# Reading a Nanobody Interface on a Lamprey Fatty Acid Binding Protein, Edit by Edit

One phenylalanine stands out on this target. It lies in a short loop just after a helix, between a lysine and a proline, with its aromatic ring available to a binder. The target is liver basic fatty acid binding protein 10b from Petromyzontidae, the lampreys, and it belongs to a family of small lipid-carrying proteins. The binder is a nanobody, a single antibody domain that makes contact mainly through three loops, CDR1, CDR2 and CDR3.

Every structure and binding outcome below is a computed estimate, not a measurement, and only experiments could confirm it.

Target sequence: MAFNGKWKLISTDNYDEFMKICKFPDDVIAKGRDAVTETTIEQTGDKFVVKAVTNGKEVVNSFTLGQETSLTGTLGTSAKCIAVLEGGKLIYKVDKLTHTQEVKGDELIENVTAGNVTMIRKHKRVA

Starting nanobody sequence: EVQLVESGGGLVQAGGSLRLSCVASGISLGGSYLAWYRQPPGNERDWVATITALGTDYADSVKGRFTVSRDNAKNTLYLQMNSLEPEDTATYYCWDFLRLIWGQGTLVTVSS

Predicted complex (target, then binder):
């Protein structure tokens, strides 16, 4: 299970542009720029349990591929969506947001798109 | 059809109170990142307050005077505004991050 493990966020490309198109306040943008994020992923068959801890705050999502469920993002959003796995990519679409995750070696590559702006978050395996 | 509609604005004297409502149709507000912004005459929209699944937050200028809340059964976001001052005069908008939409706005005028 390629996603299984503990992952630490090491870089975020296009962060400021993404946060501004989503209309977040400047102080929220500033606090998030240096946020420390560690994510644990457990996949068993089609079932995922994903625990993200950002600056000590925990968000846990449990879902089954192809099954609609409520997912909470690290920005505090919660919406119903269906996660699918295509060509090794885990894909969620929630209204105008698209989120993809893919494991490449020891890196987890995460793309978050709103409108025409994509933020790219890279994570390194730490366990 | 997805839309947000604000109401509850009006003319109020300084020191008074108003409660604004933002009613959603076509979507559920529960769990979304929702915010109140305000646009004073001739100025840009300023952030006022945020409510998410993880909690609430406020601009320094309104802390202790304004309270954001939501009622999921009524699919409504609220802003309780107390101890209003003339600088609170603005058009108030609700914002839904997941849908990237604004409401139409409701005007609040605070007279001295």
């Amino acid at each position: 299970m390629a996603f299984n493990g503990k992952w630490k966020l090491i870089s975020t490309d296009n962060y400021d542009e993404f946060m501004k198109i989503c209309k977040f306040p400047d102080d929220v943008i500033a606090k998030g720029r240096d946020a420390v994020t560690e994510t644990t992923i457990e996949q068993t068959g089609d079932k995922f349990v994903v625990k993200a801890v950002t600056n000590g705050k925990e968000v846990v999502n449990s879902f089954t591929l192809g099954q609609e469920t409520s997912l909470t993002g690290t920005l505090g959003t919660s919406a119903k969506c269906i996660a699918v796995l295509e060509g090794g990519k885990l894909i969620y679409k929630v209204d105008k947001l698209t989120h993809t995750q893919e494991v490449k070696g020891d890196e987890l590559i995460e793309n978050v798109t709103a409108g025409n702006v994509t933020m790219i978050r890279k994570h390194k395996r730490v366990a | 059809e997805v839309q947000l509609v604000e109401s509850g604005g009006g003319l109020v004297q300084a020191g008074g109170s108003l409660r604004l409502s933002c009613v959603a149709s076509g979507i559920s507000l529960g769990g979304s990142y929702l915010a109140w912004y305000r646009q004073p005459p001739g100025n840009e929209r300023d952030w006022v307050a945020t409510i998410t699944a993880l909690g609430t937050d406020y601009a320094d200028s309104v802390k202790g005077r304004f309270t954001v809340s939501r009622d999921n059964a009524k699919n409504t976001l609220y802003l309780q505004m107390n101890s209003l001052e003339p600088e609170d005069t603005a058009t108030y908008y609700c914002w839904d991050f997941l849908r990237l939409i604004w409401g139409q706005g409701t005007l609040v005028t605070v007279s001295s």

Residues are numbered sequentially along each chain. The distinctive target residue is Phe24. In the starting design, binder Tyr33 and Phe97 both lie against it. Binder Trp95 and Tyr37 hydrogen-bond to the backbone of the neighboring target residues Cys22 and Lys23. CDR2 sits over target Gly76, and binder Arg99 forms a salt bridge with target Asp95.

Each design below is compared with the parent, meaning the best design so far. An edit is carried forward only if its design replaces the parent.

## Phe97Tyr

Q: The parent is the starting design. In CDR3, Phe97 becomes Tyr, which keeps the ring and adds a hydroxyl. How does binding change?

A: The design is predicted to bind worse, so the parent stays. Phe97 sits among target Cys22, Phe24, Thr77 and Leu97. The model gives no reliable placement for Tyr97, so its new contacts cannot be read. A plausible inference is that the added polar group suits these largely nonpolar surroundings poorly.

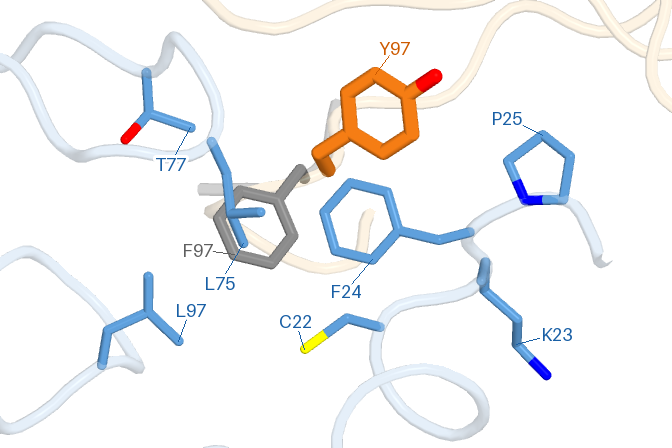
Close-up of Phe97Tyr laid onto the earlier design's pose, with the old side chain gray, the new one orange, and target residues including Cys22, Phe24, Thr77 and Leu97 blue. The close-ups each come from a single predicted structure, whose polar contacts are dashed; a bond that most other predictions lack is treated as absent in the text.

## Tyr33Asn and Leu54Met

Q: Two edits arrive together: Tyr33Asn in CDR1 and Leu54Met in CDR2. What does the pair do?

A: Together they are predicted to impair binding, and neither is carried forward. In the parent, Tyr33 lies against target Phe24 and Leu54 against target Gly76. Neither replacement has a dependable modelled position. Losing the aromatic ring beside Phe24 may contribute, but the pair cannot be split into separate effects.

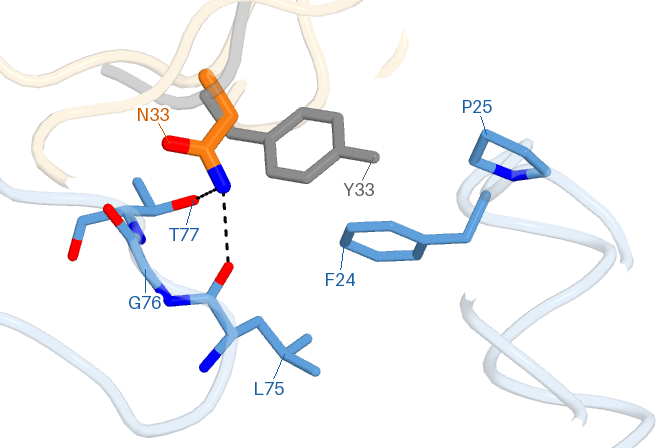
Close-up of Tyr33Asn, with target residues including Phe24, Gly76 and Thr77.

## Phe97Tyr and Leu98Phe

Q: Phe97Tyr returns, now joined by its CDR3 neighbor Leu98Phe. Does the combination fare differently against the same parent?

A: The double edit is predicted to destabilize the complex strongly, and the parent is kept. Before the change, Phe97 contacts target Cys22, Phe24, Thr77 and Leu97, while Leu98 rests on target Thr77 and Ala79. The model does not place either new side chain with confidence. Phe97Tyr is also unfavorable alone, but this result does not show what Leu98Phe contributes.

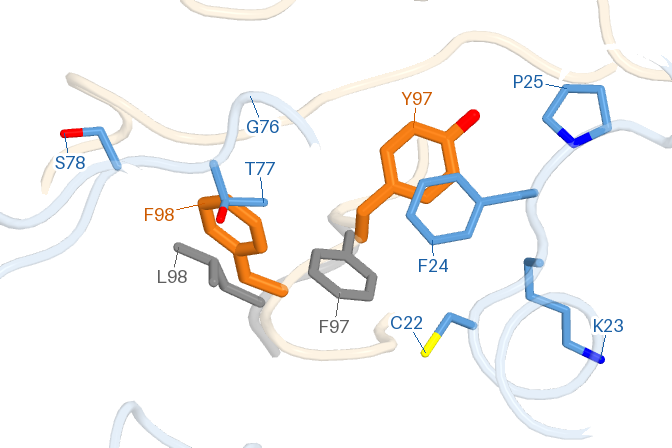
Close-up of Phe97Tyr and Leu98Phe laid onto the earlier design's pose, with target residues including Cys22, Phe24, Thr77 and Ser78.

## Ser32Ala

Q: In CDR1, Ser32 loses its hydroxyl and becomes Ala. Does so small a trim matter?

A: It is predicted to impair binding, so Ser32 remains. In the parent this serine only grazes target Ser78, and Ala32 has no trustworthy pose. The contacts therefore explain little. Loss of a small polar group is the one certain chemical difference, and it may be unwelcome here.

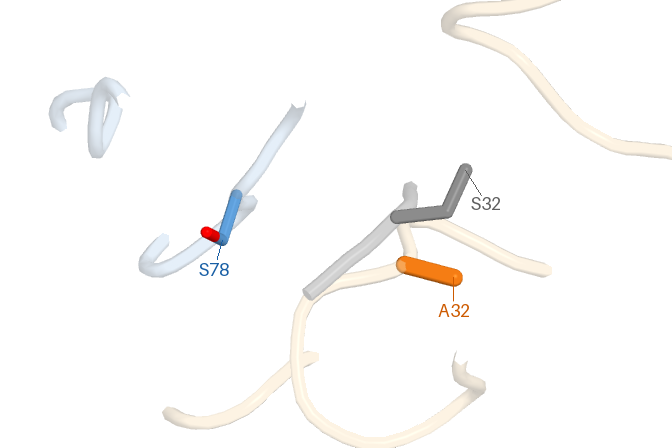
Close-up of Ser32Ala beside target Ser78.

## Gly31Leu and Leu98Ala

Q: Gly31Leu adds bulk in CDR1 while Leu98Ala removes it in CDR3. Where does the pair leave the design?

A: It is predicted to bind worse than the parent, and both edits are dropped. Gly31 makes a backbone-to-backbone hydrogen bond with target Ser78, and Leu98 covers target Thr77 and Ala79. Neither new residue is positioned clearly enough to read. Reduced nonpolar cover at position 98 is one possible cause, but the change at position 31 could matter as much.

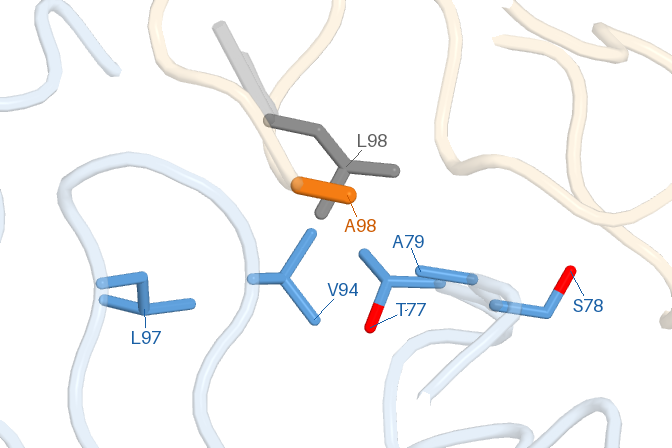
Close-up of Leu98Ala, with target residues Thr77, Ser78, Ala79, Val94 and Leu97.

## Leu54Glu

Q: In CDR2, Leu54 becomes Glu, trading a nonpolar side chain for a negatively charged one. What follows?

A: Binding is predicted to be much worse, and the parent stands. Leu54 rests against target Gly76, whereas Glu54 has no settled position in the model. The likely reason, by inference, is that a charged group is a poor substitute for a nonpolar one at this contact.

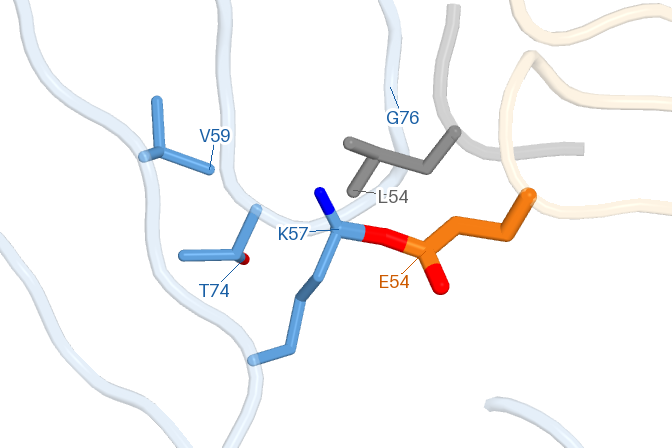
Close-up of Leu54Glu, with target residues Lys57, Val59, Thr74 and Gly76.

## Leu98Thr

Q: Leu98 in CDR3 is now edited alone, to the smaller and more polar Thr. Is that tolerated?

A: The design is predicted to bind worse, leaving the parent unchanged. Leu98 touches target Thr77 and Ala79, and no firm contacts can be assigned to Thr98. The outcome is consistent with a position that needs more nonpolar surface than threonine offers.

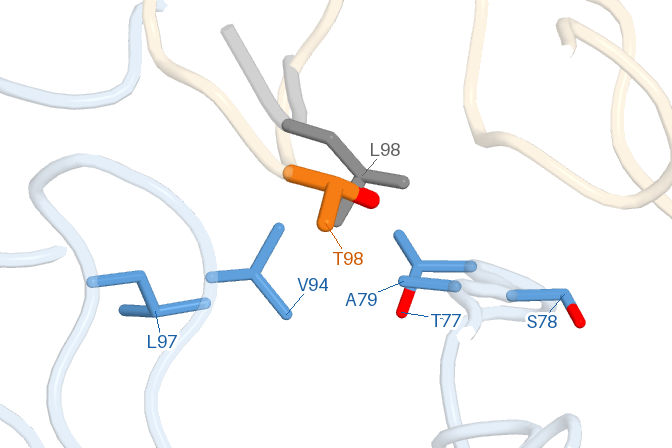
Close-up of Leu98Thr, with target residues Thr77, Ser78, Ala79, Val94 and Leu97.

## Leu98Phe

Q: The same CDR3 position now takes Phe, this time with Phe97 left intact. How does the larger aromatic side chain perform?

A: It is predicted to improve binding greatly, and this design becomes the parent. Where Leu98 met only target Thr77 and Ala79, Phe98 meets Thr77, Ser78, Ala79, Val94 and Leu97. Its backbone also hydrogen-bonds with the backbone of target Lys96. Elsewhere, binder Tyr33 gains contact with Thr77 and binder Tyr37 with Lys23. The broader nonpolar cover probably accounts for part of the gain.

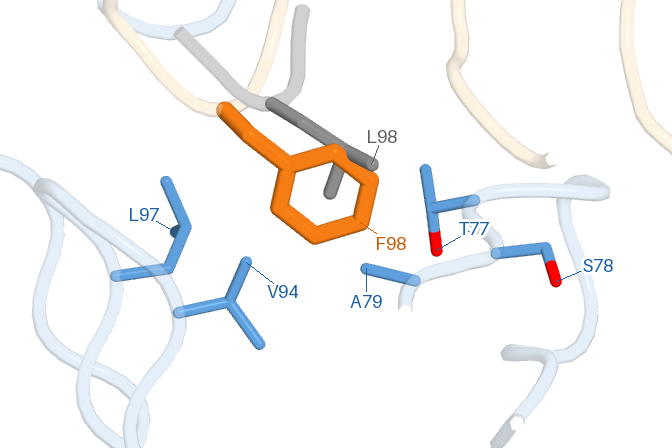
Close-up of Leu98Phe, with target residues Thr77, Ser78, Ala79, Val94 and Leu97.

## Thr52Val

Q: With Phe98 in place, Thr52 in CDR2 becomes Val, similar in size but without the hydroxyl. What happens?

A: The edit is predicted to destabilize the complex severely, so Thr52 stays. Thr52 sits against target Gly76, and Val52 has no well-defined pose. Since the two side chains are close in size, the missing polar group is the likelier reason, though no contact shows this directly.

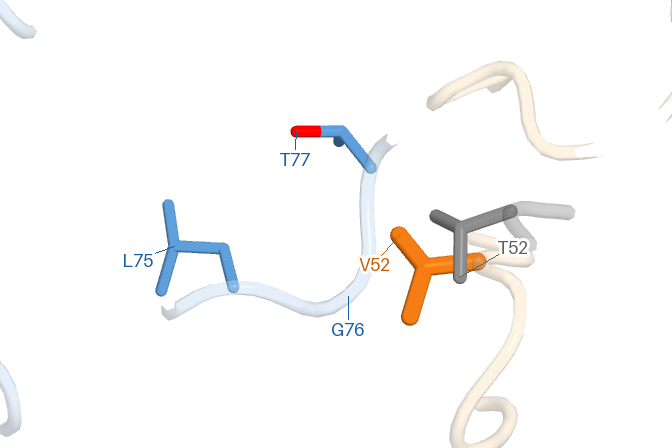
Close-up of Thr52Val, with target residues Leu75, Gly76 and Thr77.

## Ala53Met

Q: Next door in CDR2, Ala53 becomes the much longer Met. Does extra reach help?

A: No, the design is predicted to bind far worse, and the parent is retained. Met53 keeps the backbone-to-backbone hydrogen bond that Ala53 makes with target Gly76, and it adds contact with target Ser78. Binder Leu100 also gains contact with Cys22, while binder Tyr33 loses Thr77. These modest shifts do not explain so large a penalty.

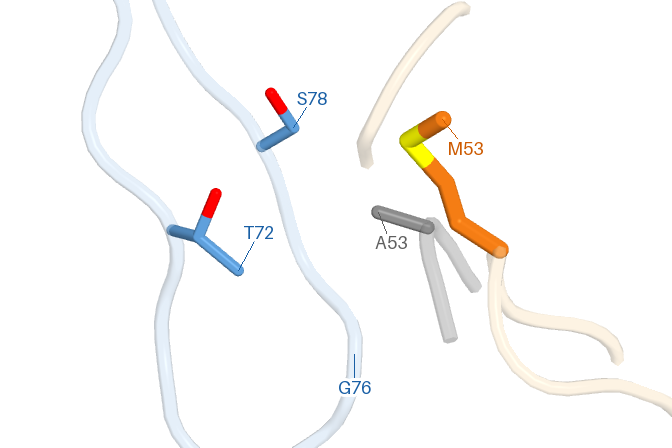
Close-up of Ala53Met, with target residues Thr72, Gly76 and Ser78.

## Thr52Asn

Q: Position 52 is edited again, from Thr to Asn, a side chain with more hydrogen-bonding capacity. Which way does this go?

A: This design is predicted to bind better and takes over as the parent. Asn52 keeps the contact with target Gly76, and its side chain adds a hydrogen bond to the backbone of target Leu75. Binder Ala53 also now packs against Gly76. The new hydrogen bond is a reasonable explanation, and it agrees with the loss seen when this position becomes nonpolar valine.

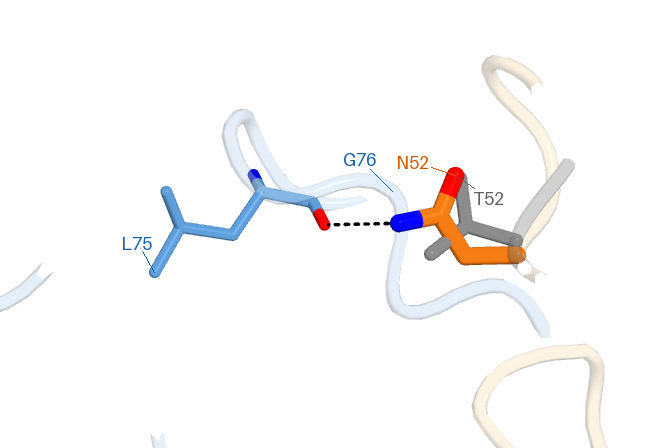
Close-up of Thr52Asn, with target residues Leu75 and Gly76.

## Leu100Val

Q: In CDR3, Leu100 is shortened slightly to Val. Can the interface absorb that?

A: The edit is predicted to impair binding heavily, so Leu100 is kept. In the current parent it touches target Lys96, Leu97 and Ala114, whereas Val100 cannot be placed with confidence. Both residues are nonpolar, so the smaller size of valine is the simplest inferred reason.

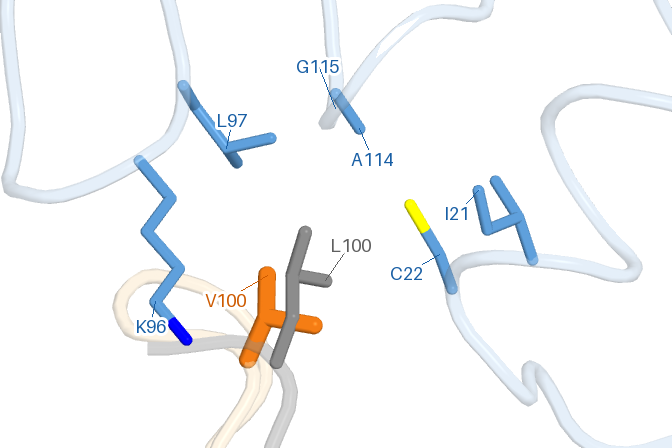
Close-up of Leu100Val, with target residues including Cys22, Lys96, Leu97 and Ala114.

## Tyr33Phe

Q: Tyr33 in CDR1 becomes Phe, which keeps the ring and drops only the hydroxyl. Is the ring enough?

A: Apparently not: binding is predicted to be far worse, and Tyr33 remains. Both the old and new side chains contact target Phe24 and Thr77, so the listed contacts do not account for the drop. The missing hydroxyl is the only chemical change, which hints that it matters in some way the contacts do not reveal.

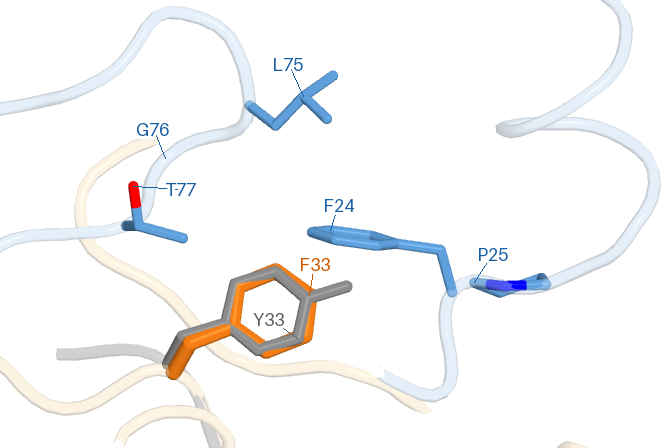
Close-up of Tyr33Phe, with target residues including Phe24, Pro25 and Thr77.

## Arg99Lys

Q: In CDR3, Arg99 becomes Lys, one positively charged side chain for another. Does the exchange register?

A: Hardly: the design is predicted to bind about as well as the parent, and Arg99 is kept. Both side chains lie against target Asp95 and form a salt bridge with it. Retained positive charge offers a simple reason for the near-equal result.

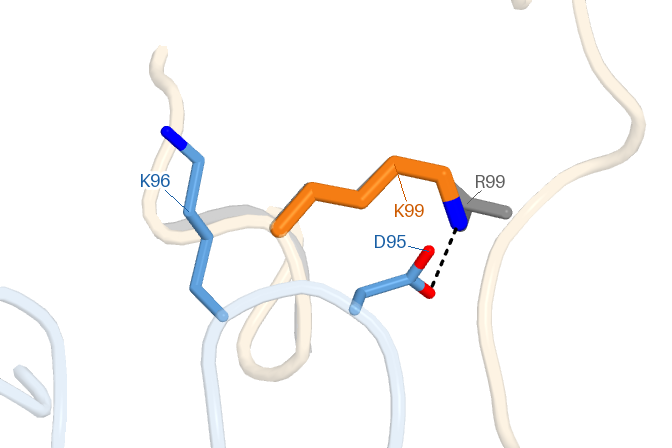
Close-up of Arg99Lys, with target residues Asp95 and Lys96.

## Leu29Phe and Leu54Phe

Q: Two leucines become phenylalanines together, Leu29Phe in CDR1 and Leu54Phe in CDR2. How does the pair do?

A: The pair is predicted to improve binding, and both edits enter the parent. Leu54 touches only target Gly76, but Phe54 reaches Lys57, Val59, Thr72, Leu75 and Gly76. Position 29 has no steady target contact before or after. The wider cover from Phe54 is the visible change, but an indirect contribution from Phe29 cannot be excluded.

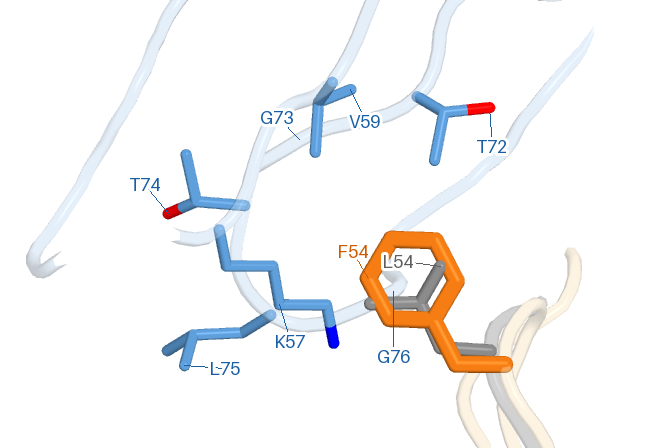
Close-up of Leu54Phe, with target residues including Lys57, Val59, Thr72, Leu75 and Gly76.

## Tyr33Phe beside Phe54

Q: Tyr33Phe is repeated in the new parent, which now carries Phe29 and Phe54. Does the altered setting change the answer?

A: It is again predicted to bind worse, and Tyr33 stays. Phe33 still contacts target Phe24 and Thr77, just as Tyr33 does. Binder Phe54 shifts slightly, gaining Thr74 and losing Val59. As before, the contacts give no clear cause, though the result again fits a useful role for the hydroxyl.

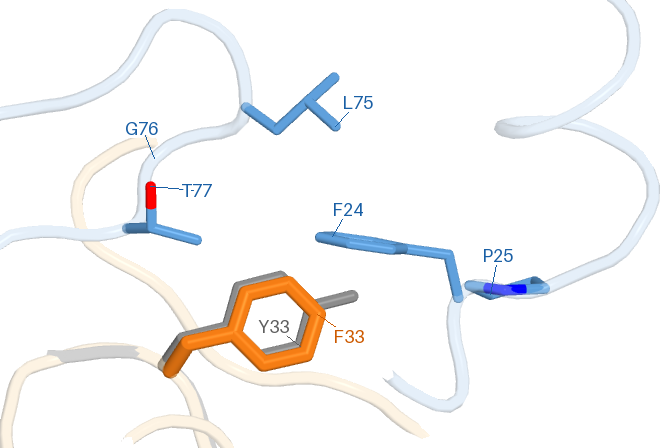
Close-up of Tyr33Phe in the later parent, with target residues including Phe24, Leu75 and Thr77.

## Ser32Asn and Phe54Pro

Q: Ser32Asn in CDR1 comes with Phe54Pro in CDR2. What is their joint effect?

A: Together they are predicted to destabilize the complex badly, and neither is adopted. In this parent, the Ser32 side chain hydrogen-bonds to the backbone of target Gly76 and Ser78. Asn32 keeps those bonds and adds contacts with Thr77 and the Ser78 side chain. Pro54, however, retains only a faint touch on Gly76, and binder Ala53 loses its packing there. The lost cover at position 54 is the likelier cause, but the edits are not separated.

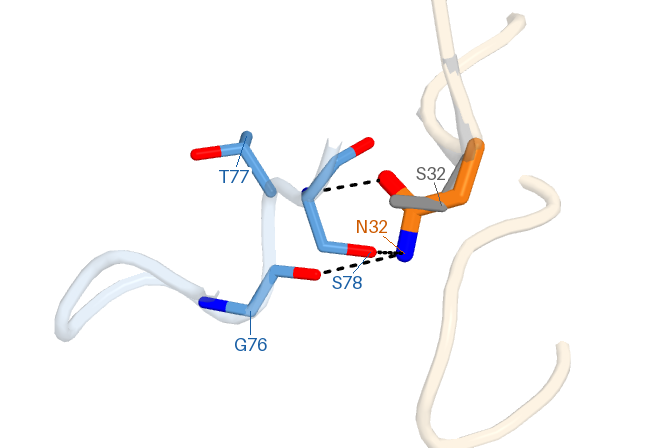
Close-up of Ser32Asn, with target residues Gly76, Thr77 and Ser78.

## The best design

The best design carries Leu29Phe, Thr52Asn, Leu54Phe and Leu98Phe, and is predicted to bind far better than the starting one.

Final nanobody sequence: EVQLVESGGGLVQAGGSLRLSCVASGISFGGSYLAWYRQPPGNERDWVATINAFGTDYADSVKGRFTVSRDNAKNTLYLQMNSLEPEDTATYYCWDFFRLIWGQGTLVTVSS

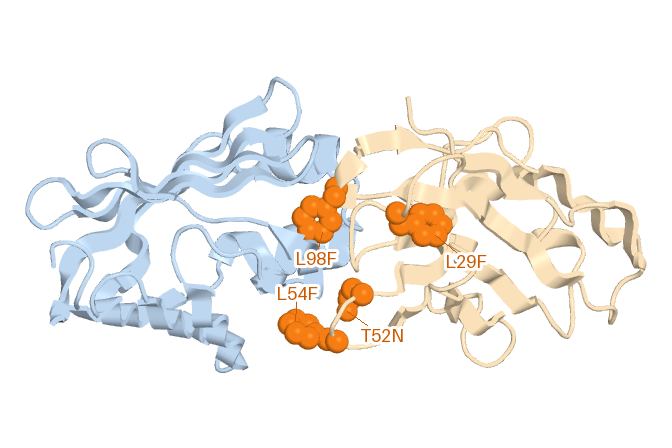
The whole final complex, with the target pale blue, the binder pale orange, and the side chains that differ from the start shown as orange spheres.

## What this target wants from a binder

The predictions favor a nonpolar CDR3 core. Phe97 fits among target Cys22, Phe24, Thr77 and Leu97, and tyrosine there is unfavorable. Position 98 favors phenylalanine, which spreads over Thr77 through Ala79 and across to Val94 and Leu97. Threonine does worse there, as does alanine when paired with Gly31Leu. Phe98 shows its benefit with Phe97 intact, not beside Tyr97. Leu100 is preferred to the shorter valine against Lys96, Leu97 and Ala114.

In CDR2, the predictions favor a polar side chain at position 52, with asparagine ahead of threonine and valine best avoided. Position 53 favors small alanine over methionine. At position 54 a broad aromatic side chain looks useful, although its gain came together with Phe29. Glutamate is strongly disfavored there, and proline fares badly in a pair.

In CDR1, Tyr33 is favored over phenylalanine in two settings, so both its ring beside Phe24 and its hydroxyl seem worth keeping. Ser32 is favored over alanine, while asparagine there remains unresolved because it was tested only alongside Pro54. Finally, target Asp95 calls for a positive charge at position 99, where arginine and lysine are predicted to serve about equally well.